The target was 50S ribosomal protein L30 from Candidatus Woesearchaeota.

Target sequence: MAKKQKAQDQQVVGEDSTLKELRQKITDNKVVLGTERVLKALREQAVERVLVARNCPDQIRNDLVHYAALVNIPIITLGLNNEELGVFCKKNFFVSVLATQ

Starting nanobody, numbered sequentially along the chain: QVQLVESGGSLVQPGGSLRLSCAASGRAYLLKIMGWFRQAPGKEREFVAAIRLSSGSTNYADSAKGRFTLSRDNTKNTVYLQMNSLKPDDTAVYYCAADIIYLTEYGEEEFEYWGQGTQVTVSS

Predicted structure:
Amino acid sequence: MAKKQKAQDQQVVGEDSTLKELRQKITDNKVVLGTERVLKALREQAVERVLVARNCPDQIRNDLVHYAALVNIPIITLGLNNEELGVFCKKNFFVSVLATQ
Amino acid sequence: QVQLVESGGSLVQPGGSLRLSCAASGRAYLLKIMGWFRQAPGKEREFVAAIRLSSGSTNYADSAKGRFTLSRDNTKNTVYLQMNSLKPDDTAVYYCAADIIYLTEYGEEEFEYWGQGTQVTVSS
Repeated sequence: MAKKQKAQDQQVVGEDSTLKELRQKITDNKVVLGTERVLKALREQAVERVLVARNCPDQIRNDLVHYAALVNIPIITLGLNNEELGVFCKKNFFVSVLATQ
Repeated sequence: QVQLVESGGSLVQPGGSLRLSCAASGRAYLLKIMGWFRQAPGKEREFVAAIRLSSGSTNYADSAKGRFTLSRDNTKNTVYLQMNSLKPDDTAVYYCAADIIYLTEYGEEEFEYWGQGTQVTVSS
């Protein structure tokens, strides 16, 4: 059995669990990328949670907060900017908004 | 978008030393962590060491502590594993690993990017 080494750097606690879960959802093809697609998915009540890049524009974030609240869906702000989140999602474009399903 | 290439593996005698290198290319500027795993014949791939690229903070497996030193050169997007006092038990393929996020566990399934490996053989 492979042994896992736990991190000894205290600066990485917390966000890693959120990103690990997101990485699994990406692998399982259970994510929706992009503001319009996320808003549609929220209206259809097909969203577990919404995640936004650190630099997500306020206008977009405010719209998401409004609609996610109507269906009681949490919004998480990630420490990744939109370039990093794009690479994290294995896309050749920037990602500011996504939802898990 | 990130490629890792290891180098430096060779045959050495017990008690010898060896330095492995791993160079990152592509969007290497996004990397947060780089490290090393190894896999001996018939065994699971195991963690050896990792370094947080921004701070230089290191973590070592118990088998590596005191004998191996991981360092970085951020201007070359390269990390180095200095291995001293090598033993036959250190014989393995050594793999470079990296990720664009910080990790709380250093299992092989946690790292996104991998090199192809470099063989280290410690034998009389």

All structures and binding effects described here were computed, and none was measured.

The first mutant, L103I in CDR3, was predicted to bind about as well as the starting nanobody, which remained the reference. The leucine had only grazed A7 and D16 of the target, and isoleucine grazed A7 alone. Rearranging the branches of a side chain so lightly engaged apparently mattered little.

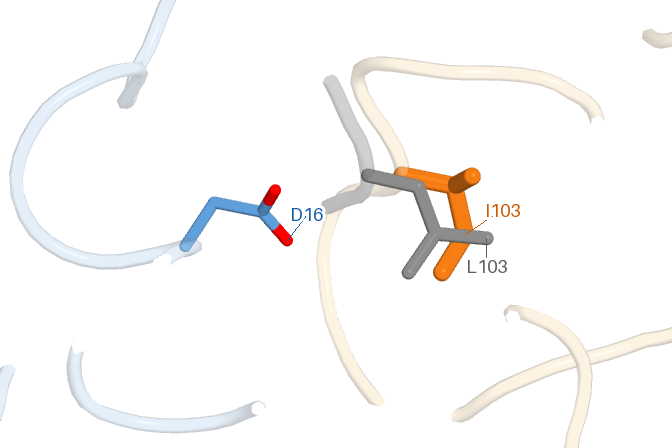
The L103I substitution is shown near target D16, with the old side chain in gray, the new one in orange and the target in blue. These views use one predicted model apiece and draw its polar contacts as dashes; the text goes by what most predictions agree on, which may be fewer bonds.

D99A, also in CDR3, was expected to reduce affinity and was set aside. The aspartate had formed a salt bridge with target R23, whereas alanine made no lasting contact. In CDR1, binder R27 and L30 also came away from target V87, and binder K32 lost its salt bridge to target E84. New contacts near the target's N-terminus evidently did not compensate.

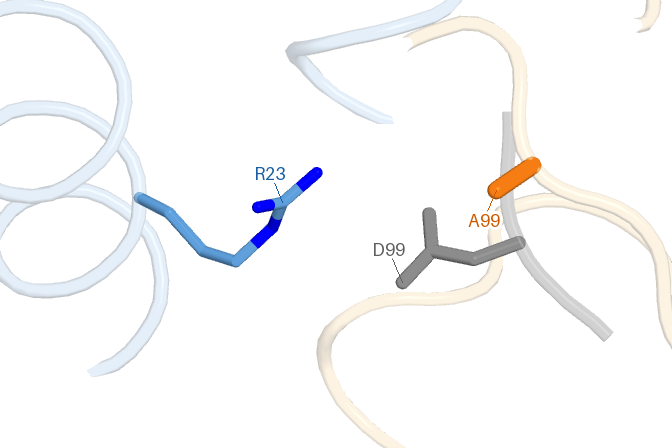
The D99A substitution is shown with target R23.

With Y102I, predicted binding was essentially unchanged. The CDR3 tyrosine had rested against target V12, while isoleucine only brushed V13 and D16, suggesting that the aromatic ring was dispensable.

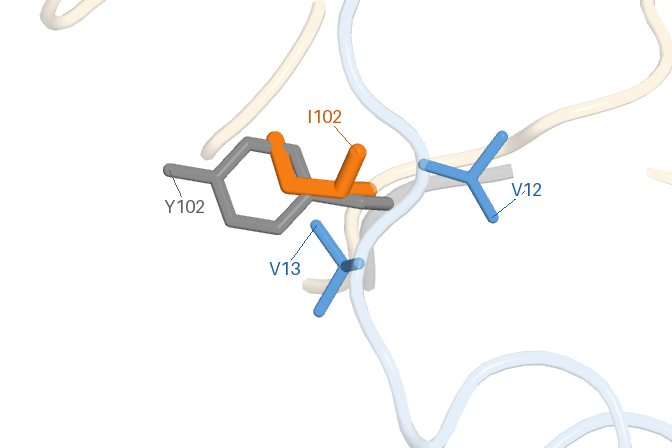
The Y102I substitution is shown with target V12 and V13.

D99G was expected to leave affinity about the same. Like alanine, glycine gave up the salt bridge to target R23, so that loss alone could not account for the alanine result. Here binder I100 gained contact with target E84, binder E112 with V87, and the backbone of binder E109 with R23. The flexibility of glycine may have let CDR3 settle into a compensating arrangement.

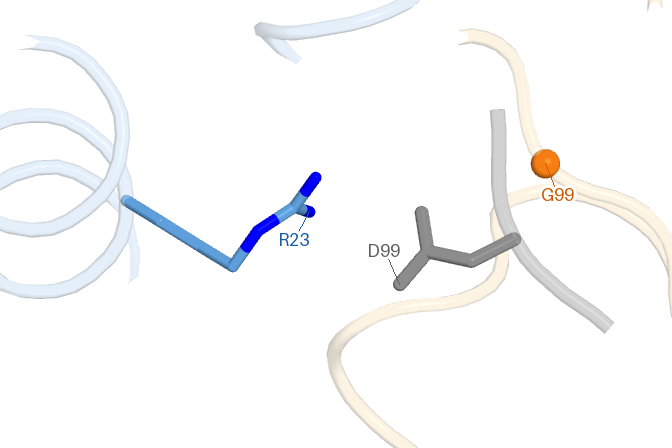
The D99G substitution is shown with target R23.

A mutant combining I101R, Y102L and Y113W was predicted to bind far worse, and no reliable complex could be modelled. In the reference, I101 had nestled against target L19, L80 and F88, Y102 had touched V12, and Y113 had skimmed V87. Placing a charged arginine in that hydrophobic patch was a plausible cause, although its effect could not be separated from those of the other substitutions.

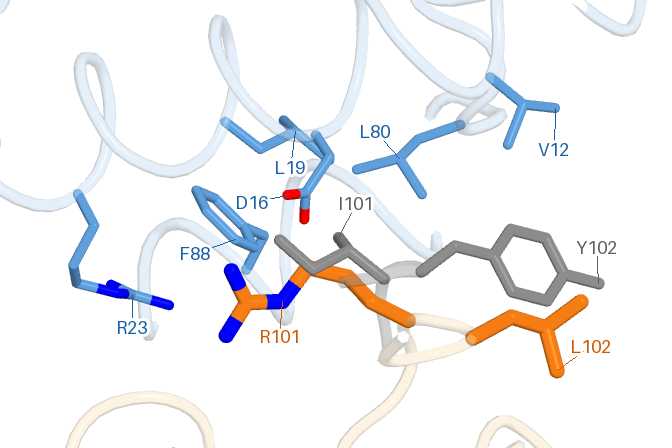
The I101R and Y102L substitutions are shown with target V12, D16, L19, R23, L80 and F88.

In CDR2, N59Y had no appreciable effect on predicted binding. Asparagine had hydrogen-bonded to the backbone of target Q8. Tyrosine stayed against Q8 but bonded to and lay along Q5 instead, in what appeared to be an even exchange on the target's N-terminal loop.

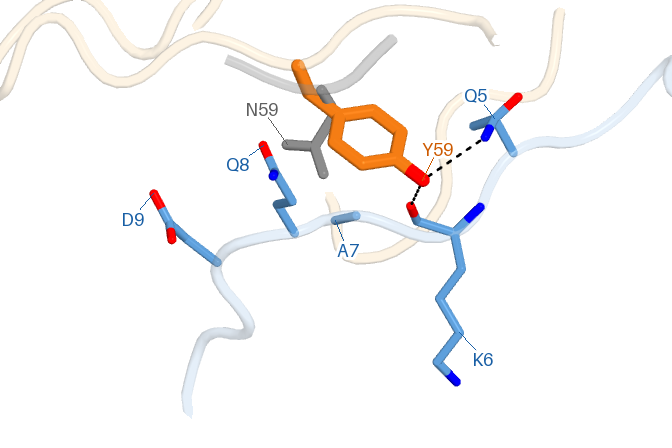
The N59Y substitution is shown with target residues Q5 through D9.

The CDR3 substitution E109Y was predicted to diminish binding. Glutamate had paired with target K4, but tyrosine found no stable partner. The nanobody also shifted on the target, and binder T104 lost its backbone hydrogen bond to A7 and its close fit against V12 and D16. The cost could have come from the missing charge, the bulky ring or the resulting displacement.

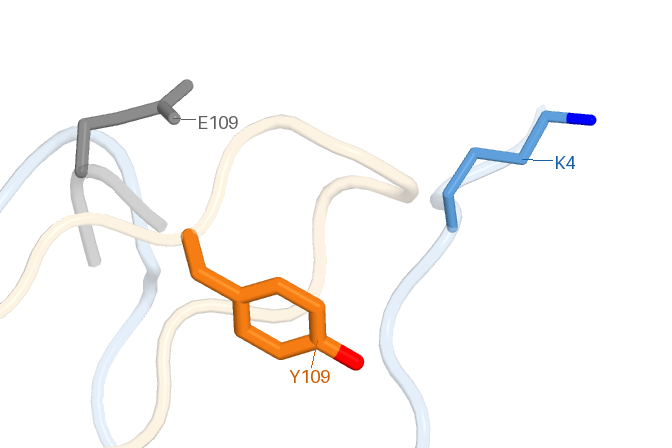
The E109Y substitution is shown with target K4.

S57R, in CDR2, was predicted to bind much like the reference. Where serine had scarcely reached target D9, arginine formed a salt bridge with it and leaned on Q8. However, binder N59 lost its hydrogen bond to Q8, and binder E112 its salt bridge to target R23, which may have offset the gain.

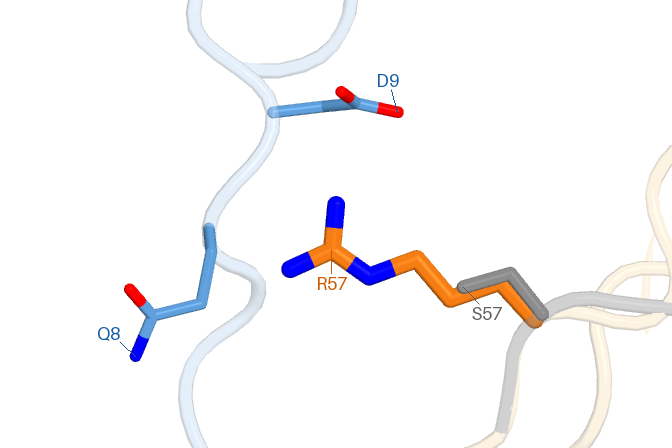
The S57R substitution is shown with target Q8 and D9.

Together, R52N, T104H and G107S were expected to make little difference to affinity. Asparagine 52 gave up the salt bridge to target D9, and serine 107 lost the glycine's faint contact with K4. Histidine 104 kept a hydrogen bond to target D16 but not the threonine's bonds to A7 and K20. The nanobody moved, bringing its I101 against target R23 and its L103 against D16, perhaps making up for the losses.

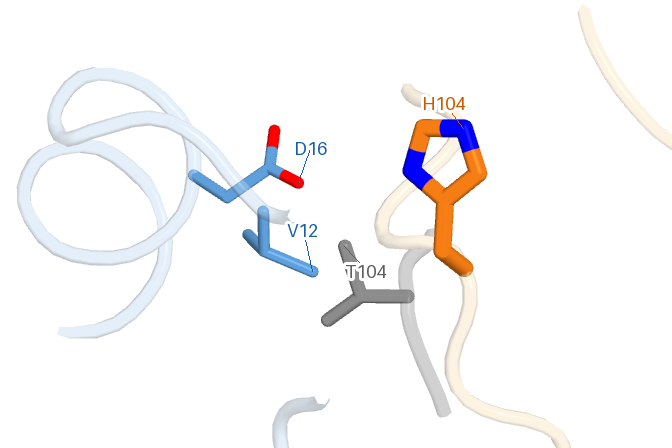
The T104H substitution is shown with target V12 and D16, with the old binder overlaid on the new pose.

Predicted binding was likewise unaltered by S57Q. The longer glutamine approached target Q8 as well as D9 but, like the serine, made only glancing contact.

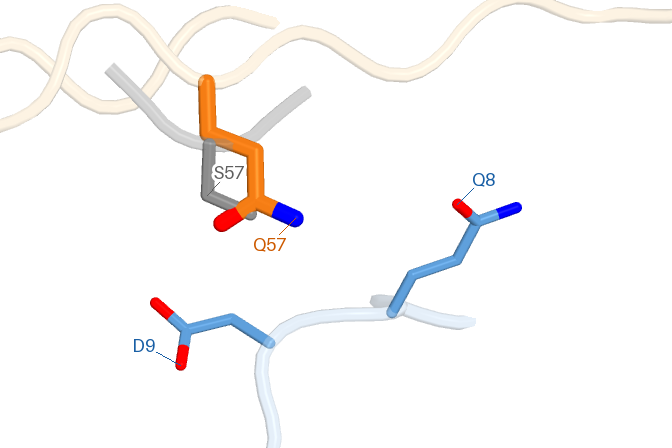
The S57Q substitution is shown with target Q8 and D9.

Y102D was expected to reduce affinity. Aspartate retained only a trace of the tyrosine's contact with target V12. Binder F47, N59 and T104 also lost interactions with target Q5, Q8 and A7, respectively. Because isoleucine had been tolerated here, the likely problem was a negative charge beside a nonpolar residue, more than the absence of the ring.

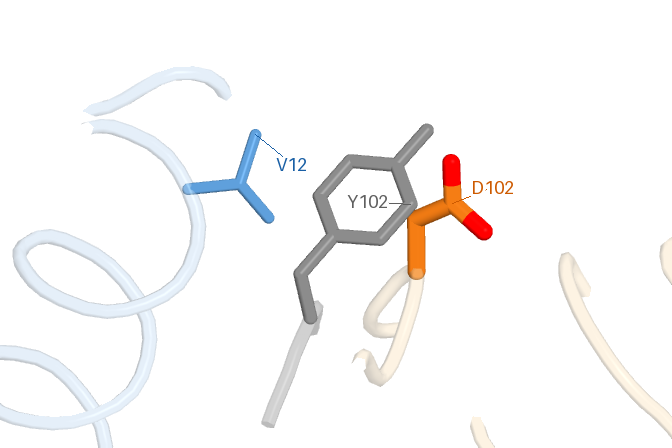
The Y102D substitution is shown with target V12.

In CDR1, R27Y was predicted to boost binding, and this mutant replaced the starting nanobody as the reference. Tyrosine preserved the arginine's contact with target V87 while giving up its salt bridge to E83. Elsewhere, binder L30 settled against target E84, I101 against R23, and E112 against K90. A ring may have suited the nonpolar valine better than a long, flexible cation did, and the salt bridge was evidently expendable.

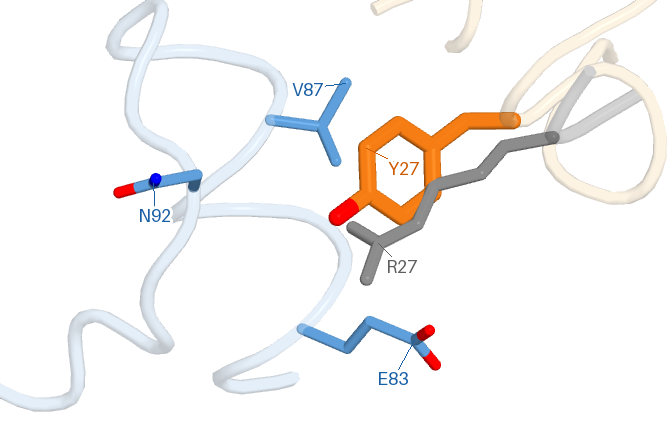
The R27Y substitution is shown with target E83, V87 and N92.

On this background, I101V was expected to have little effect on affinity. Isoleucine had contacted target L19, R23 and F88, and valine contacted L19, L80 and F88. The smaller branched side chain seemed able to serve the same hydrophobic patch.

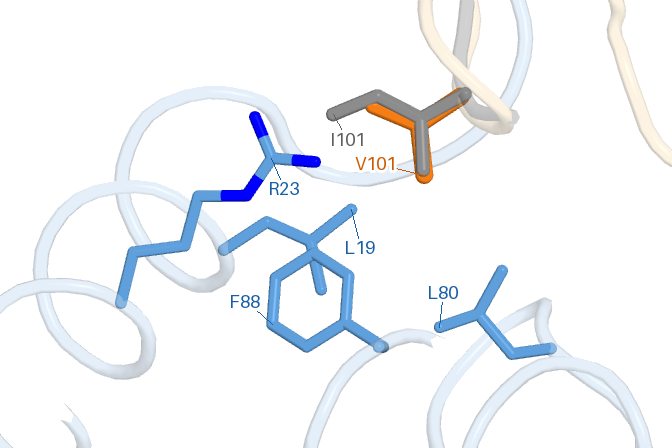
The I101V substitution is shown with target L19, R23, L80 and F88.

E109S left predicted binding about where it was, although the salt bridge to target K4 dwindled to a slight touch. This suggested that the charge was not essential, and that the earlier tyrosine had suffered from its bulk or the accompanying shift. The comparison was imperfect because the reference had changed in between.

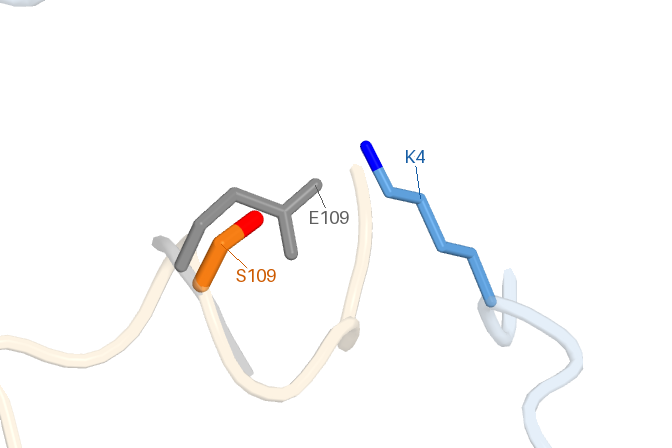
The E109S substitution is shown with target K4.

The CDR3 combination of I101L, T104A and Y106L was predicted to bind worse. Leucine 101 still met target L19, R23 and F88. Alanine 104 kept the backbone hydrogen bond to target A7 but, lacking a hydroxyl, no longer engaged D16. Leucine 106 kept the backbone bond to target Q5 but lost contact with K6. Either loss could have contributed, and no single substitution could be blamed.

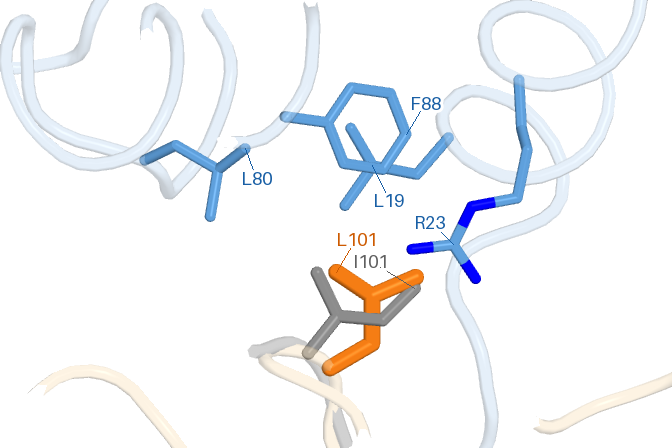
The I101L substitution is shown with target L19, R23, L80 and F88.

Shortening an acidic CDR3 side chain by E110D was expected to enhance affinity, and the substitution joined R27Y in the reference. Aspartate maintained the glutamate's salt bridges to target K4 and K20. In addition, the backbone of binder T104 bonded to target D16, and binder E105 lay against K4. The shorter side chain may have drawn the loop closer while preserving the charge pairing.

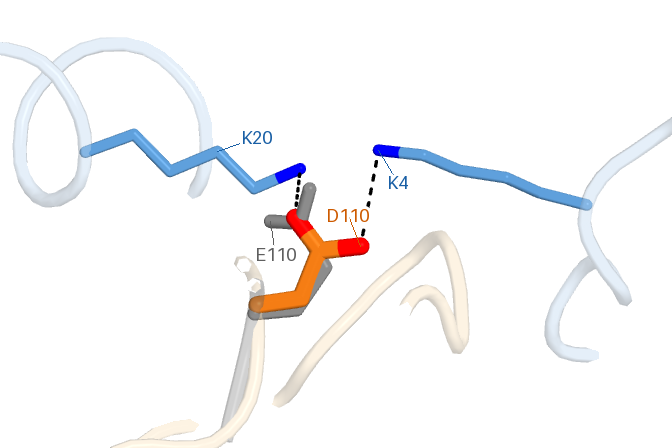
The E110D substitution is shown with target K4 and K20.

T104S was predicted to bind about as well as this reference and was not adopted on its own. Serine reproduced the threonine's hydrogen bonds to target A7 and D16, losing only the snug fit against D16. The methyl group therefore seemed to add little.

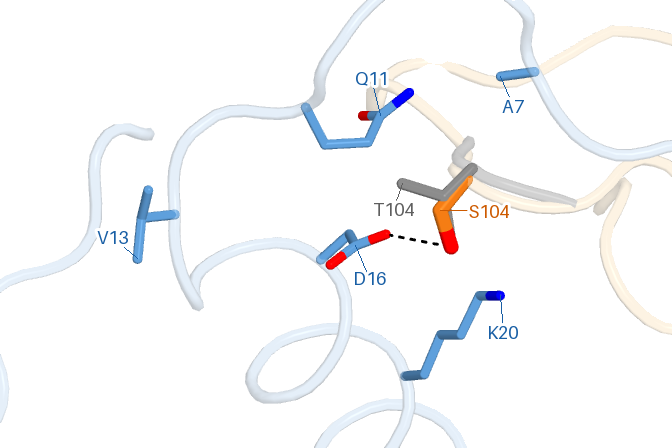
The T104S substitution is shown with target A7, Q11, V13, D16 and K20.

For Y29W in CDR1, the prediction was a large reduction in affinity. Tyrosine had both lain against target E83 and hydrogen-bonded to it, whereas tryptophan hardly reached it. The larger indole, with its donor in a different place, probably could not reproduce the fit of the phenol.

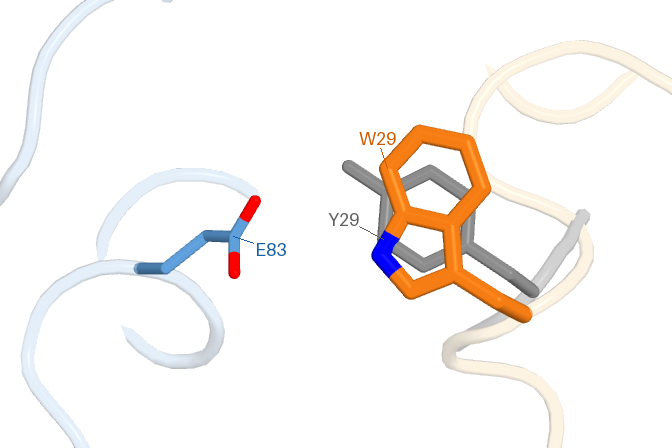
The Y29W substitution is shown with target E83.

A mutant carrying Y27H, L103F and T104S was predicted to bind better and became the reference. Histidine 27 stayed against target V87, and serine 104 kept the hydrogen bonds to A7 and D16. Phenylalanine 103 spread across target D16, L19 and K20, where leucine had made only marginal contact. Binder S55 gained a hydrogen bond to target D9, while salt bridges from binder K32 to E84 and from E105 to K4 disappeared. Since T104S alone had been neutral, the broader contact of phenylalanine was an attractive explanation, but it was not isolated from Y27H.

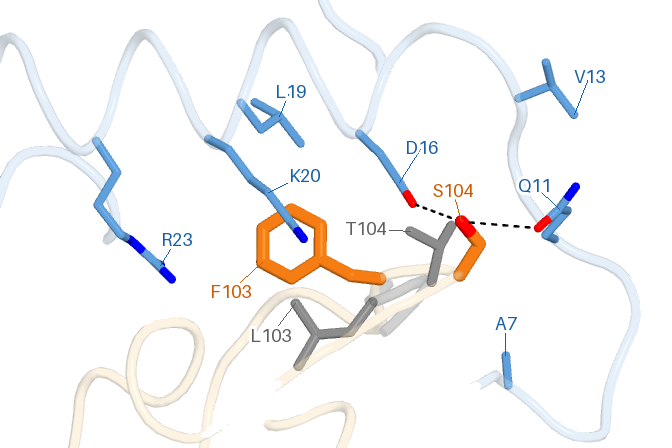
The T104S and L103F substitutions are shown with target A7, Q11, V13, D16, L19, K20 and R23.

This mutant was the best design overall and was predicted to bind far better than the starting nanobody, with a confidently modelled interface. Its net substitutions were R27H, L103F, T104S and E110D.

Final sequence: QVQLVESGGSLVQPGGSLRLSCAASGHAYLLKIMGWFRQAPGKEREFVAAIRLSSGSTNYADSAKGRFTLSRDNTKNTVYLQMNSLKPDDTAVYYCAADIIYFSEYGEEDFEYWGQGTQVTVSS

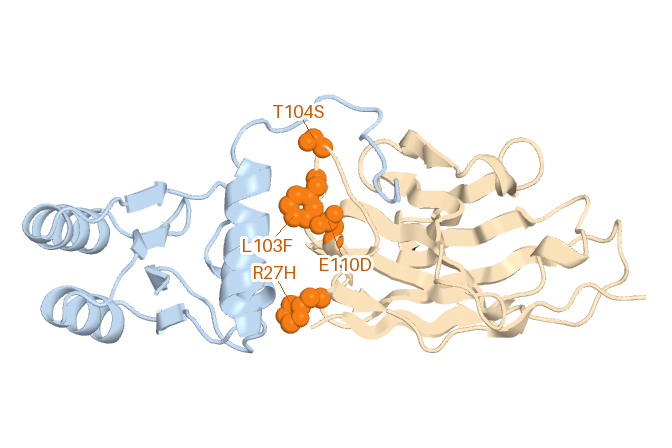
The final complex is shown with the target in pale blue, the binder in pale orange and the side chains that differ from the start as orange spheres.

Taken together, the predictions favored a binder whose CDR3 covered the target's hydrophobic helical surface while its backbone paired with Q5 and A7 of the target's N-terminal loop. Binder I100 lay against V87 and F88, and isoleucine or valine at 101 suited L19, L80 and F88. The best design added phenylalanine at 103 and kept a small hydroxyl side chain at 104 for target D16. Acidic residues faced the target's basic ones, with aspartate preferred to glutamate at binder position 110 near K20, and E112 meeting R23 and K90. In CDR1, the predictions favored tyrosine at 29 for target E83 and a ring at 27 against V87. The CDR2 positions 57 and 59 were permissive.

The predictions argued against tryptophan at 29, aspartate at 102, tyrosine at 109, alanine at 99 and, less certainly, arginine at 101. Several salt bridges could be lost without penalty, and a new one brought no gain, so close fit appeared to matter more to this target than additional charge pairs.